Scientist: The site's most distinctive residue is a loop histidine just after a cysteine-proline-cysteine run. The target is an actinomycete ubiquinol-cytochrome c reductase iron-sulfur subunit: MAPTSVASAPAGDGAGGGDGAGLARTADIPEGGGKIFADRKIVVVQPTAGEFRAFSATCTHQGCTVDNVSGGMINCPCHGSMFNLDGTVMGGPATRPLPQVQIKVDGDTISLA

The starting antibody Fv is: VH: QVQLQESGAELVRPGASVKLSCKASGYTFTNFYMNWVKQRPGQGLEWIGNIDPESGATNYNQKFKDKATLTVDKSSNTAYIQLSSPTSEDSAVYYCTRFRVPSEYWGQGTTLTVSA VL: DIQLTQSPALMSASPGEKVTMTCSASSSIANVYWYQQKPRSSPKPWIYLTSNLASGVPARFSGSGSGTSYSLTISSMEAEDAATYYCQQINIYSSTFGGGTKLELK

Predicted structure:
Amino acid sequence: MAPTSVASAPAGDGAGGGDGAGLARTADIPEGGGKIFADRKIVVVQPTAGEFRAFSATCTHQGCTVDNVSGGMINCPCHGSMFNLDGTVMGGPATRPLPQVQIKVDGDTISLA
Amino acid sequence: QVQLQESGAELVRPGASVKLSCKASGYTFTNFYMNWVKQRPGQGLEWIGNIDPESGATNYNQKFKDKATLTVDKSSNTAYIQLSSPTSEDSAVYYCTRFRVPSEYWGQGTTLTVSA
Amino acid sequence: DIQLTQSPALMSASPGEKVTMTCSASSSIANVYWYQQKPRSSPKPWIYLTSNLASGVPARFSGSGSGTSYSLTISSMEAEDAATYYCQQINIYSSTFGGGTKLELK
């Protein structure tokens, strides 16, 4: 099986806001949970059905990347900081909320705004 | 209408392993950490550990790593704590708690008595 | 692990008195959570995220603090406030309770 890469897709891509700008599909984001896009340093969450938010995945304590959304929290593995799905700090050592990242939901596609 | 219903009081002999249960209802069990807390008679609260019910992954207070084993049964929405080789020091009330702001829920507690 | 030290361990107050108890952390934390416990009862969530009152908690209670220093205040003691109060910090790997402040009616 040959791998498919983004580099093989540029031909014919003149439309604005197309698949090349998409971050995720809405179906990829668990309700009450989320998904981390570590390559983009973004976490996308769905706190309630159909409501999506995104935050920087850079932990506000010492810059580690958050690595999971489990137990209803965004979790930083380095020192155990926990963030609520609105980006606020549940528990430290981080003290500042995760910065919000603007997203757009268009049909079933989530993209950076 | 979230409820955490813990198992009934237990009386065990020293060394006889015991497993306490916490049945959850009124919410999606796998979406929230489950925590366990110990309180000896007349004493304060001690966190034992947590479990992610989706993956089964656990974190333990170092004091309890060799004493307690946390598990879940996703099909019955039930969390368990097993205590190995109980001694009189393990006689306590054991609480399960689902912690998430703004609403935290505690079970009613299970009294464990370890008597010679 | 982060240690939480509650002070005083035991205190009494007359009806109408202002009560303040403290929770000190061994290193900086983001929030504390407070619980009220009466004899033969489970702990009751009382204050979450340092300063937010749990449902049903009387408005005479307040919480404040940051860094390593946190407090619970009762603006005017009532007889029903006699209880033991615990503070807690939480993260993924470790959670800690303070040793408790027992508040008695004088």

Colleague: Structures and effects on binding all come from computational prediction, not measurement. Numbering is sequential along each chain; H: and L: mark the antibody's heavy and light chains, and unprefixed residues are the target's. Each candidate is compared with the reference, the best design so far.

Scientist: What about D to E at position H:52 with Y to T at position L:93?

Colleague: H:D52 grazes S70 and G71; L:Y93 lies against P77, H79 and G80 and hydrogen-bonds to P77's backbone. Predicted affinity is far lower. No reliable pose emerges, perhaps because threonine cannot cover that loop.

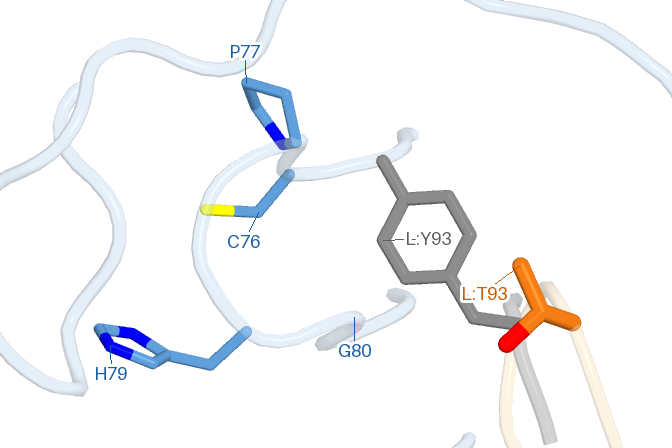
Y to T at position L:93 near P77, H79 and G80, with the old side chain gray, the new orange and target residues blue. The close-ups each come from a single predicted structure, whose polar contacts are dashed; the text follows the consensus of the predictions, so the two can differ.

Scientist: And N to L at position H:31 with A to H at position L:30?

Colleague: H:N31 shares a backbone hydrogen bond with G72, and L:A30 rests on T95. The pair is computed to be highly unfavorable. The placement becomes uncertain, and either mutation could be responsible.

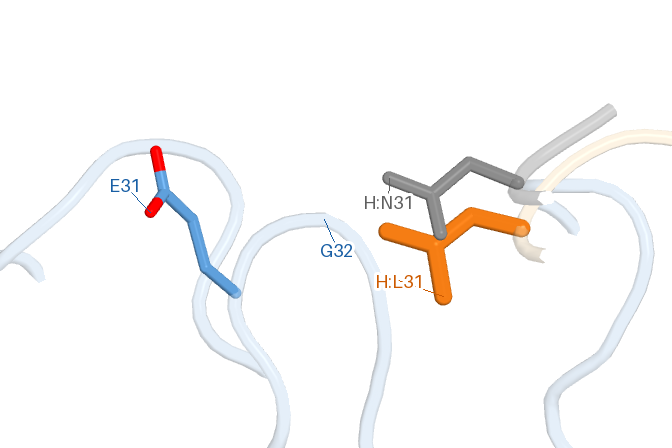
N to L at position H:31, with E31 and G32.

Scientist: Suppose we take D to N at position H:52 and Y to R at position L:93?

Colleague: These again alter the light touch on S70 and the ring against P77 and H79. The calculation strongly disfavors them and finds no dependable pose. Flexible, charged arginine may replace a flat ring poorly.

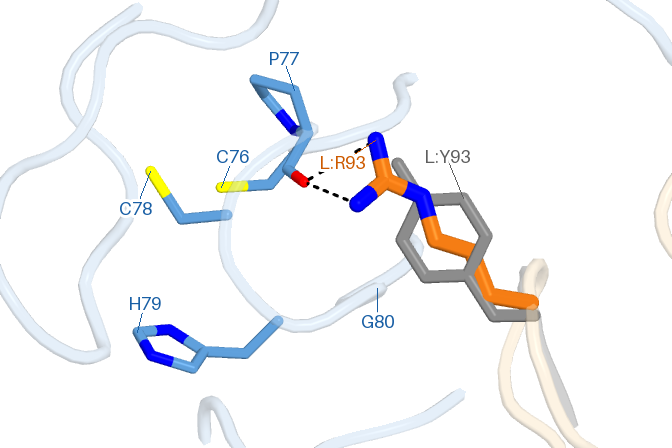
Y to R at position L:93, beside C76 through G80.

Scientist: How does A to G at position L:30 fare?

Colleague: It removes the methyl group resting on T95. Predicted affinity is essentially unchanged, so the reference stays. Glycine only skims G92 through T95, suggesting the methyl contributes little.

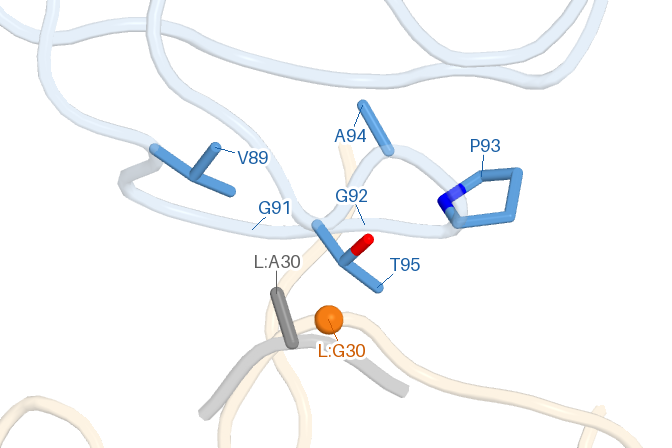
A to G at position L:30, beside G92 through T95.

Scientist: And L to F at position L:49?

Colleague: The leucine brushes V89 and M90. This mutation is predicted to weaken binding greatly. No trustworthy pose remains; there may be too little room for a rigid ring.

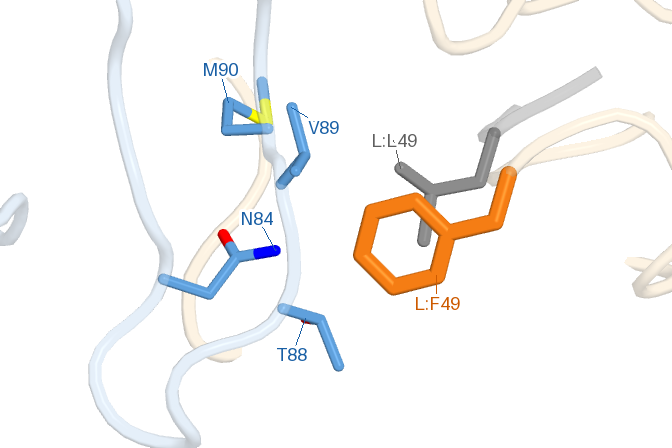
L to F at position L:49, near N84, V89 and M90.

Scientist: What of Y to L at position H:33 with I to Y at position L:92?

Colleague: H:Y33 covers S70, G71 and M82 and hydrogen-bonds to N75. L:I92 contacts N75, G80 and M82, bonding backbone to backbone with G80. Predicted affinity is much lower, with no convincing pose. Shrinking one and enlarging the other probably spoils their shared fit.

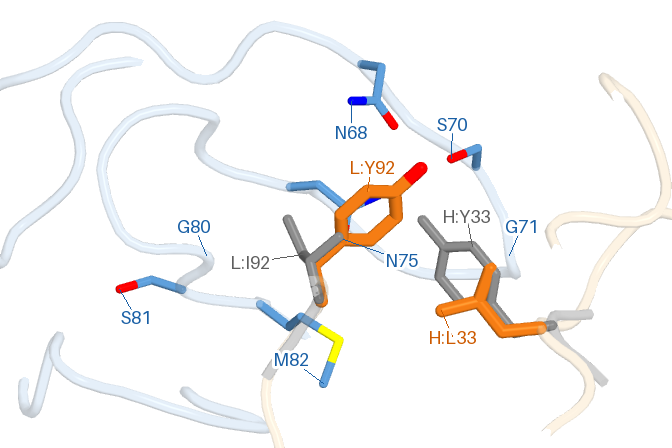
I to Y at position L:92 and Y to L at position H:33, around N75, G80 and M82.

Scientist: What does Y to P at position L:93 do alone?

Colleague: It replaces the tyrosine lying along P77, H79 and G80. That is computed to be very unfavorable. The pose is unresolved, plausibly because proline lacks the aromatic face and hydroxyl and constrains the backbone.

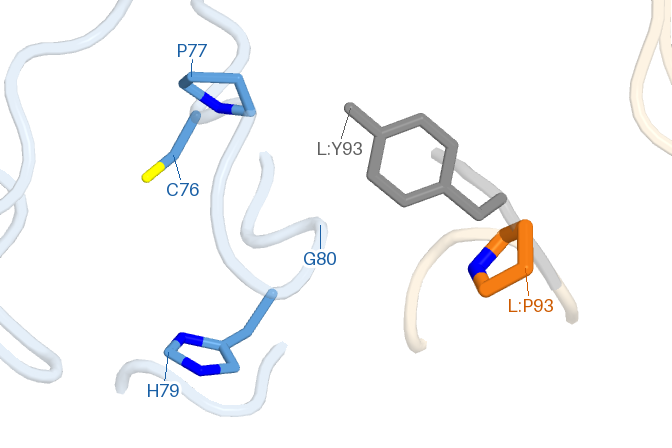
Y to P at position L:93, near P77, H79 and G80.

Scientist: How about R to K at position H:100 with L to I at position L:49?

Colleague: H:R100 grazes G72, M73, L85 and M90, and L:L49 grazes V89 and M90. The calculation favors this candidate, which becomes the reference. Lysine just reaches M90, and isoleucine N84 and V89; such faint contacts don't explain the gain.

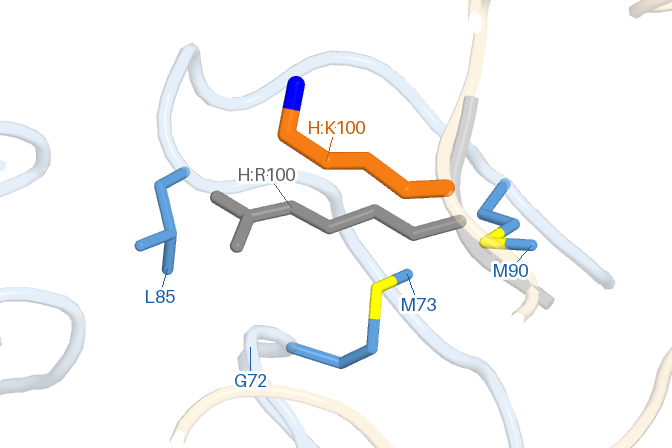
R to K at position H:100, with G72, M73, L85 and M90.

Scientist: Then V to Q at position H:101 with N to V at position L:31?

Colleague: In this reference, H:V101 brushes N84, and L:N31 brushes V89 and M90. The pair is predicted to weaken binding sharply. Glutamine skims M90, and valine M90 and G91, while L:N91 loses hydrogen bonds to the G80 and G92 backbones, suggesting a shifted interface.

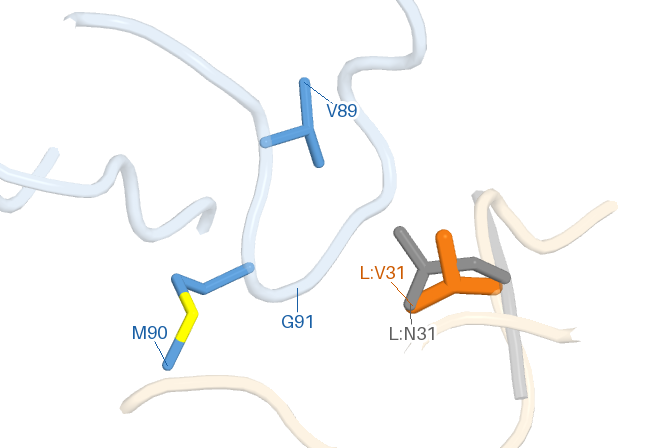
N to V at position L:31, beside V89, M90 and G91.

Scientist: And E to K at position H:54?

Colleague: The glutamate has no consistent target contact. Predicted affinity is higher, and the lysine is carried forward. It lightly touches P30, and its positive charge may suit the neighboring acidic E31.

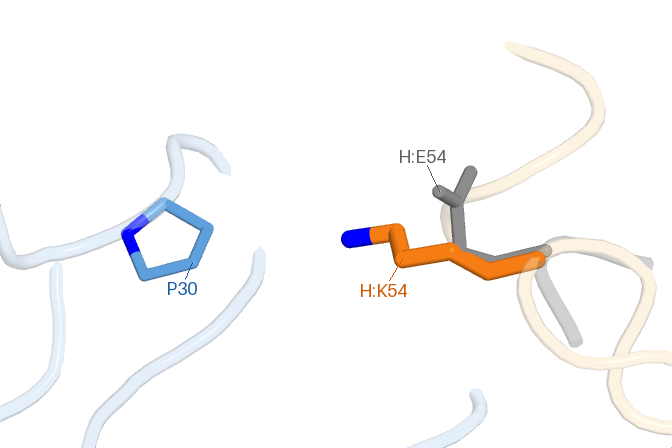
E to K at position H:54, near P30.

Scientist: What happens with A to Q at position L:30?

Colleague: The alanine still sits against T95. The mutation is heavily disfavored by the calculation, leaving no credible pose. Since glycine is tolerated, crowding seems likely.

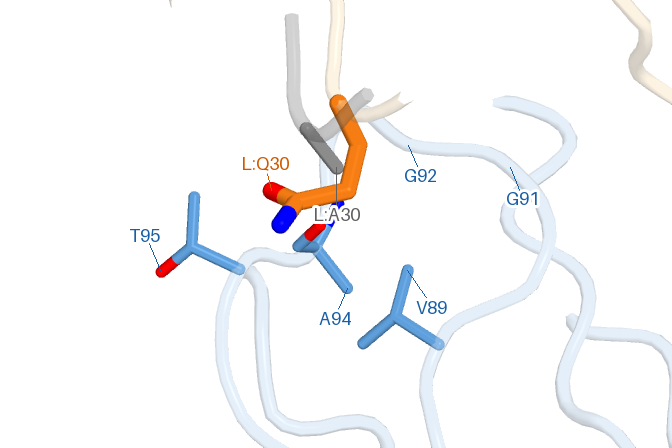
A to Q at position L:30, near G92, A94 and T95.

Scientist: Consider F to Y at position H:32 with I to P at position L:90.

Colleague: H:F32 skims G71 and G72; L:I90 packs against M82, M90 and G91. Predicted affinity is far lower. Tyrosine grazes G71, and proline touches its patch only loosely. H:Y33 loses its N75 bond and M82 packing, and L:Y93 its P77 bond, so the disturbance apparently spreads.

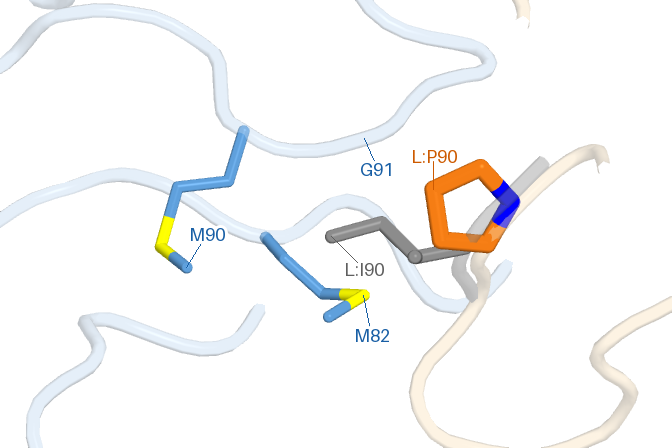
I to P at position L:90, with M82, M90 and G91.

Scientist: And V to T at position H:101 with A to V at position L:30?

Colleague: Here H:V101 rests on M90, and L:A30 on T95. The combination is computed to be strongly unfavorable. Threonine hydrogen-bonds to N84, valine contacts G92, P93 and T95, and L:I92 gains N75 packing. But H:Y33 loses its backbone bond to G71, and L:N91 its bonds to H79 and G80, probably outweighing those gains.

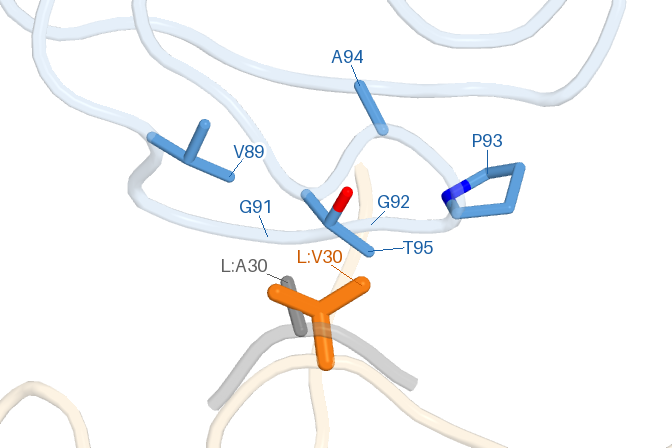
A to V at position L:30, beside G92, P93 and T95.

Scientist: What about N to P at position L:31 with I to L at position L:49?

Colleague: L:N31 now hydrogen-bonds to V89's backbone, and L:I49 grazes V89. This pair is predicted to strengthen binding and becomes the reference. Proline packs against V89 and M90, the restored leucine still grazes V89, and L:A30 gains a backbone bond with G92. Proline may steady the loop, though its effect isn't isolated.

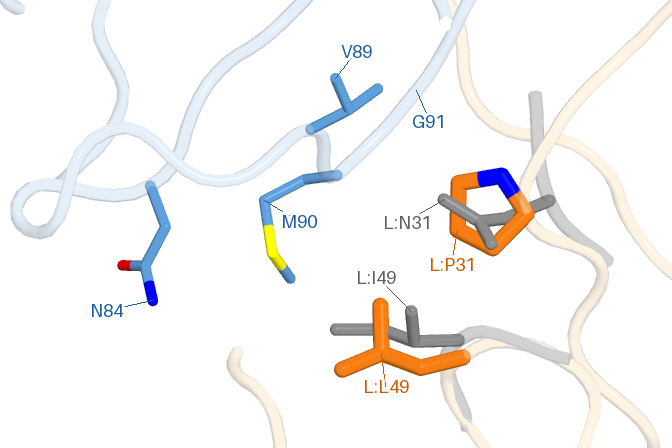
N to P at position L:31 and I to L at position L:49, around V89 and M90.

Scientist: Then A to W at position L:30 with P to I at position L:31?

Colleague: L:A30 holds that G92 bond and touches T95; L:P31 lies on V89 and M90. The calculation disfavors this by a wide margin and gives no reliable pose. Tryptophan's bulk, lost rigidity or both could explain it.

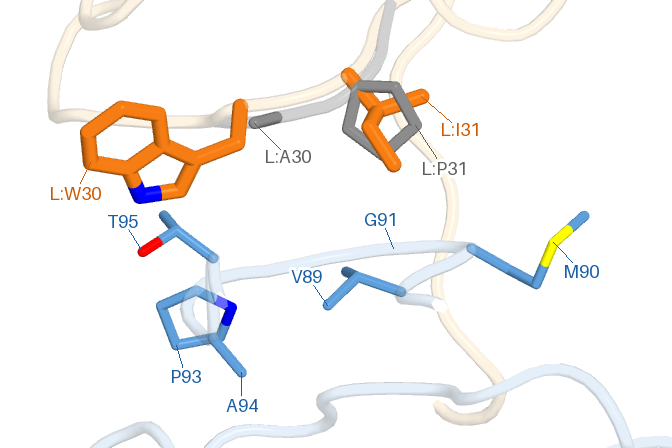
A to W at position L:30 and P to I at position L:31, overlaid on the earlier design's pose near V89, M90 and T95.

Scientist: How does Y to W at position H:33 compare?

Colleague: The tyrosine covers S70, G71, M73 and M82, hydrogen-bonding to N75 and, through its backbone, G71. Predicted affinity is lower. Tryptophan bonds to S70 and contacts G71, M73 and N75, but drops the original bonds and M82. L:I90 loses its M90 packing and L:N91 its G80 bond, so the larger ring may nudge the interface.

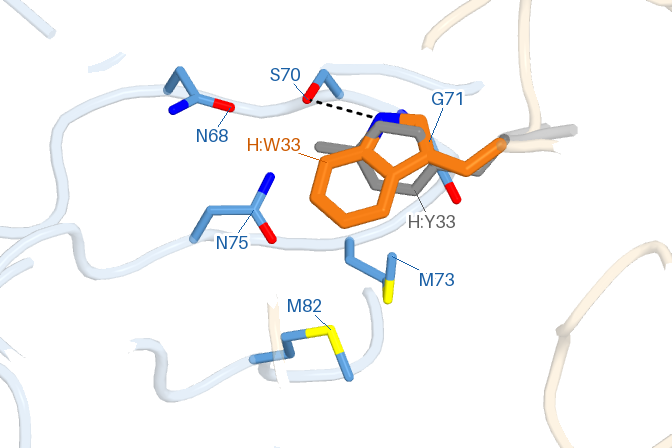
Y to W at position H:33, among S70, G71, M73, N75 and M82.

Scientist: And Y to S at position H:33 with Y to Q at position L:93?

Colleague: One tyrosine spans S70 to M82, the other P77 to G80. Replacing both is computed to be very unfavorable. No clear pose forms, probably because smaller polar groups cannot supply that packing.

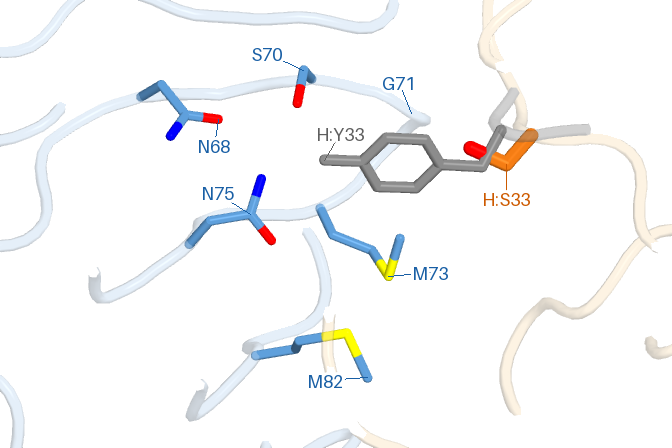
Y to S at position H:33, near S70, G71, N75 and M82.

Scientist: What of Y to K at position H:33 with A to V at position L:30?

Colleague: H:Y33 has its broad packing and N75 bond; L:A30 meets G92 and T95. These mutations are predicted to weaken binding greatly. Valine keeps alanine's contacts, but lysine makes no stable contact, making it the likelier cause. H:N31 switches its bond from G72 to G71, H:F32 settles on G71, and L:I90's M90 packing and L:N91's G80 bond disappear.

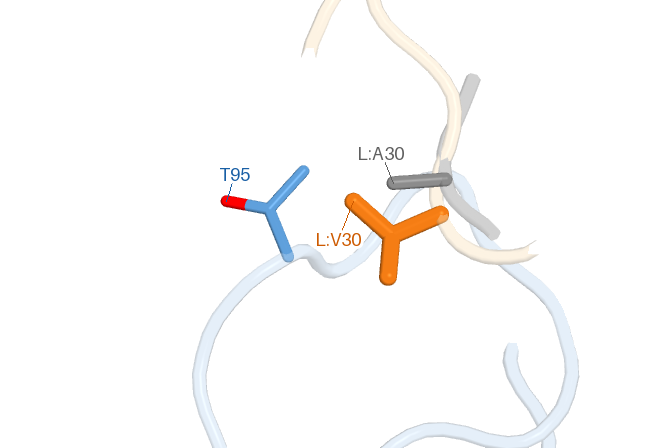
A to V at position L:30, beside T95.

Scientist: Which design is best overall?

Colleague: The one carrying R to K at position H:100, E to K at position H:54 and N to P at position L:31. Its predicted affinity is far higher than the start's, and its modelled interface is confident: VH: QVQLQESGAELVRPGASVKLSCKASGYTFTNFYMNWVKQRPGQGLEWIGNIDPKSGATNYNQKFKDKATLTVDKSSNTAYIQLSSPTSEDSAVYYCTRFKVPSEYWGQGTTLTVSA VL: DIQLTQSPALMSASPGEKVTMTCSASSSIAPVYWYQQKPRSSPKPWIYLTSNLASGVPARFSGSGSGTSYSLTISSMEAEDAATYYCQQINIYSSTFGGGTKLELK

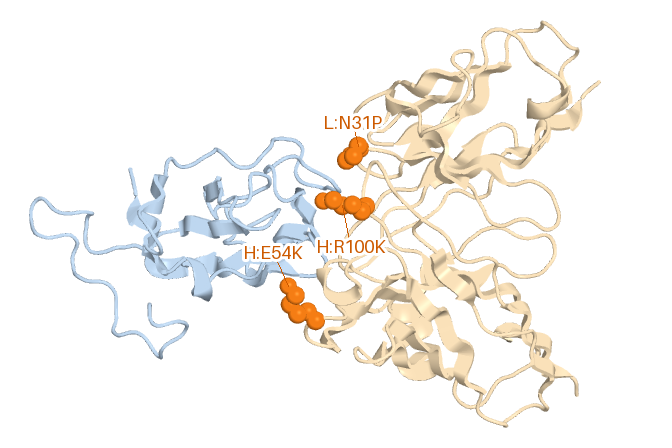
The final complex, target pale blue and binder pale orange, with side chains that differ from the start as orange spheres.

Scientist: So what does this target want?

Colleague: The predictions favor tyrosine at H:33, spanning S70, G71, M73 and M82 and bonding to N75, and at L:93, against P77, H79 and G80. Between them, L:I92 packs on N75, G80 and M82, while L:N91 bonds to the H79, G80 and G92 backbones. Compact nonpolar residues, H:V101, L:I90 and L:P31, surround M90, whose backbone bonds to L:Y33. Lysine is favored at H:54, reaching E31's backbone in the final model.

The predictions argue against replacing either anchoring tyrosine, putting phenylalanine at L:49, or exceeding alanine's size at L:30, though much of that evidence comes from paired mutations. New contacts are not favored when established backbone hydrogen bonds are lost along the way.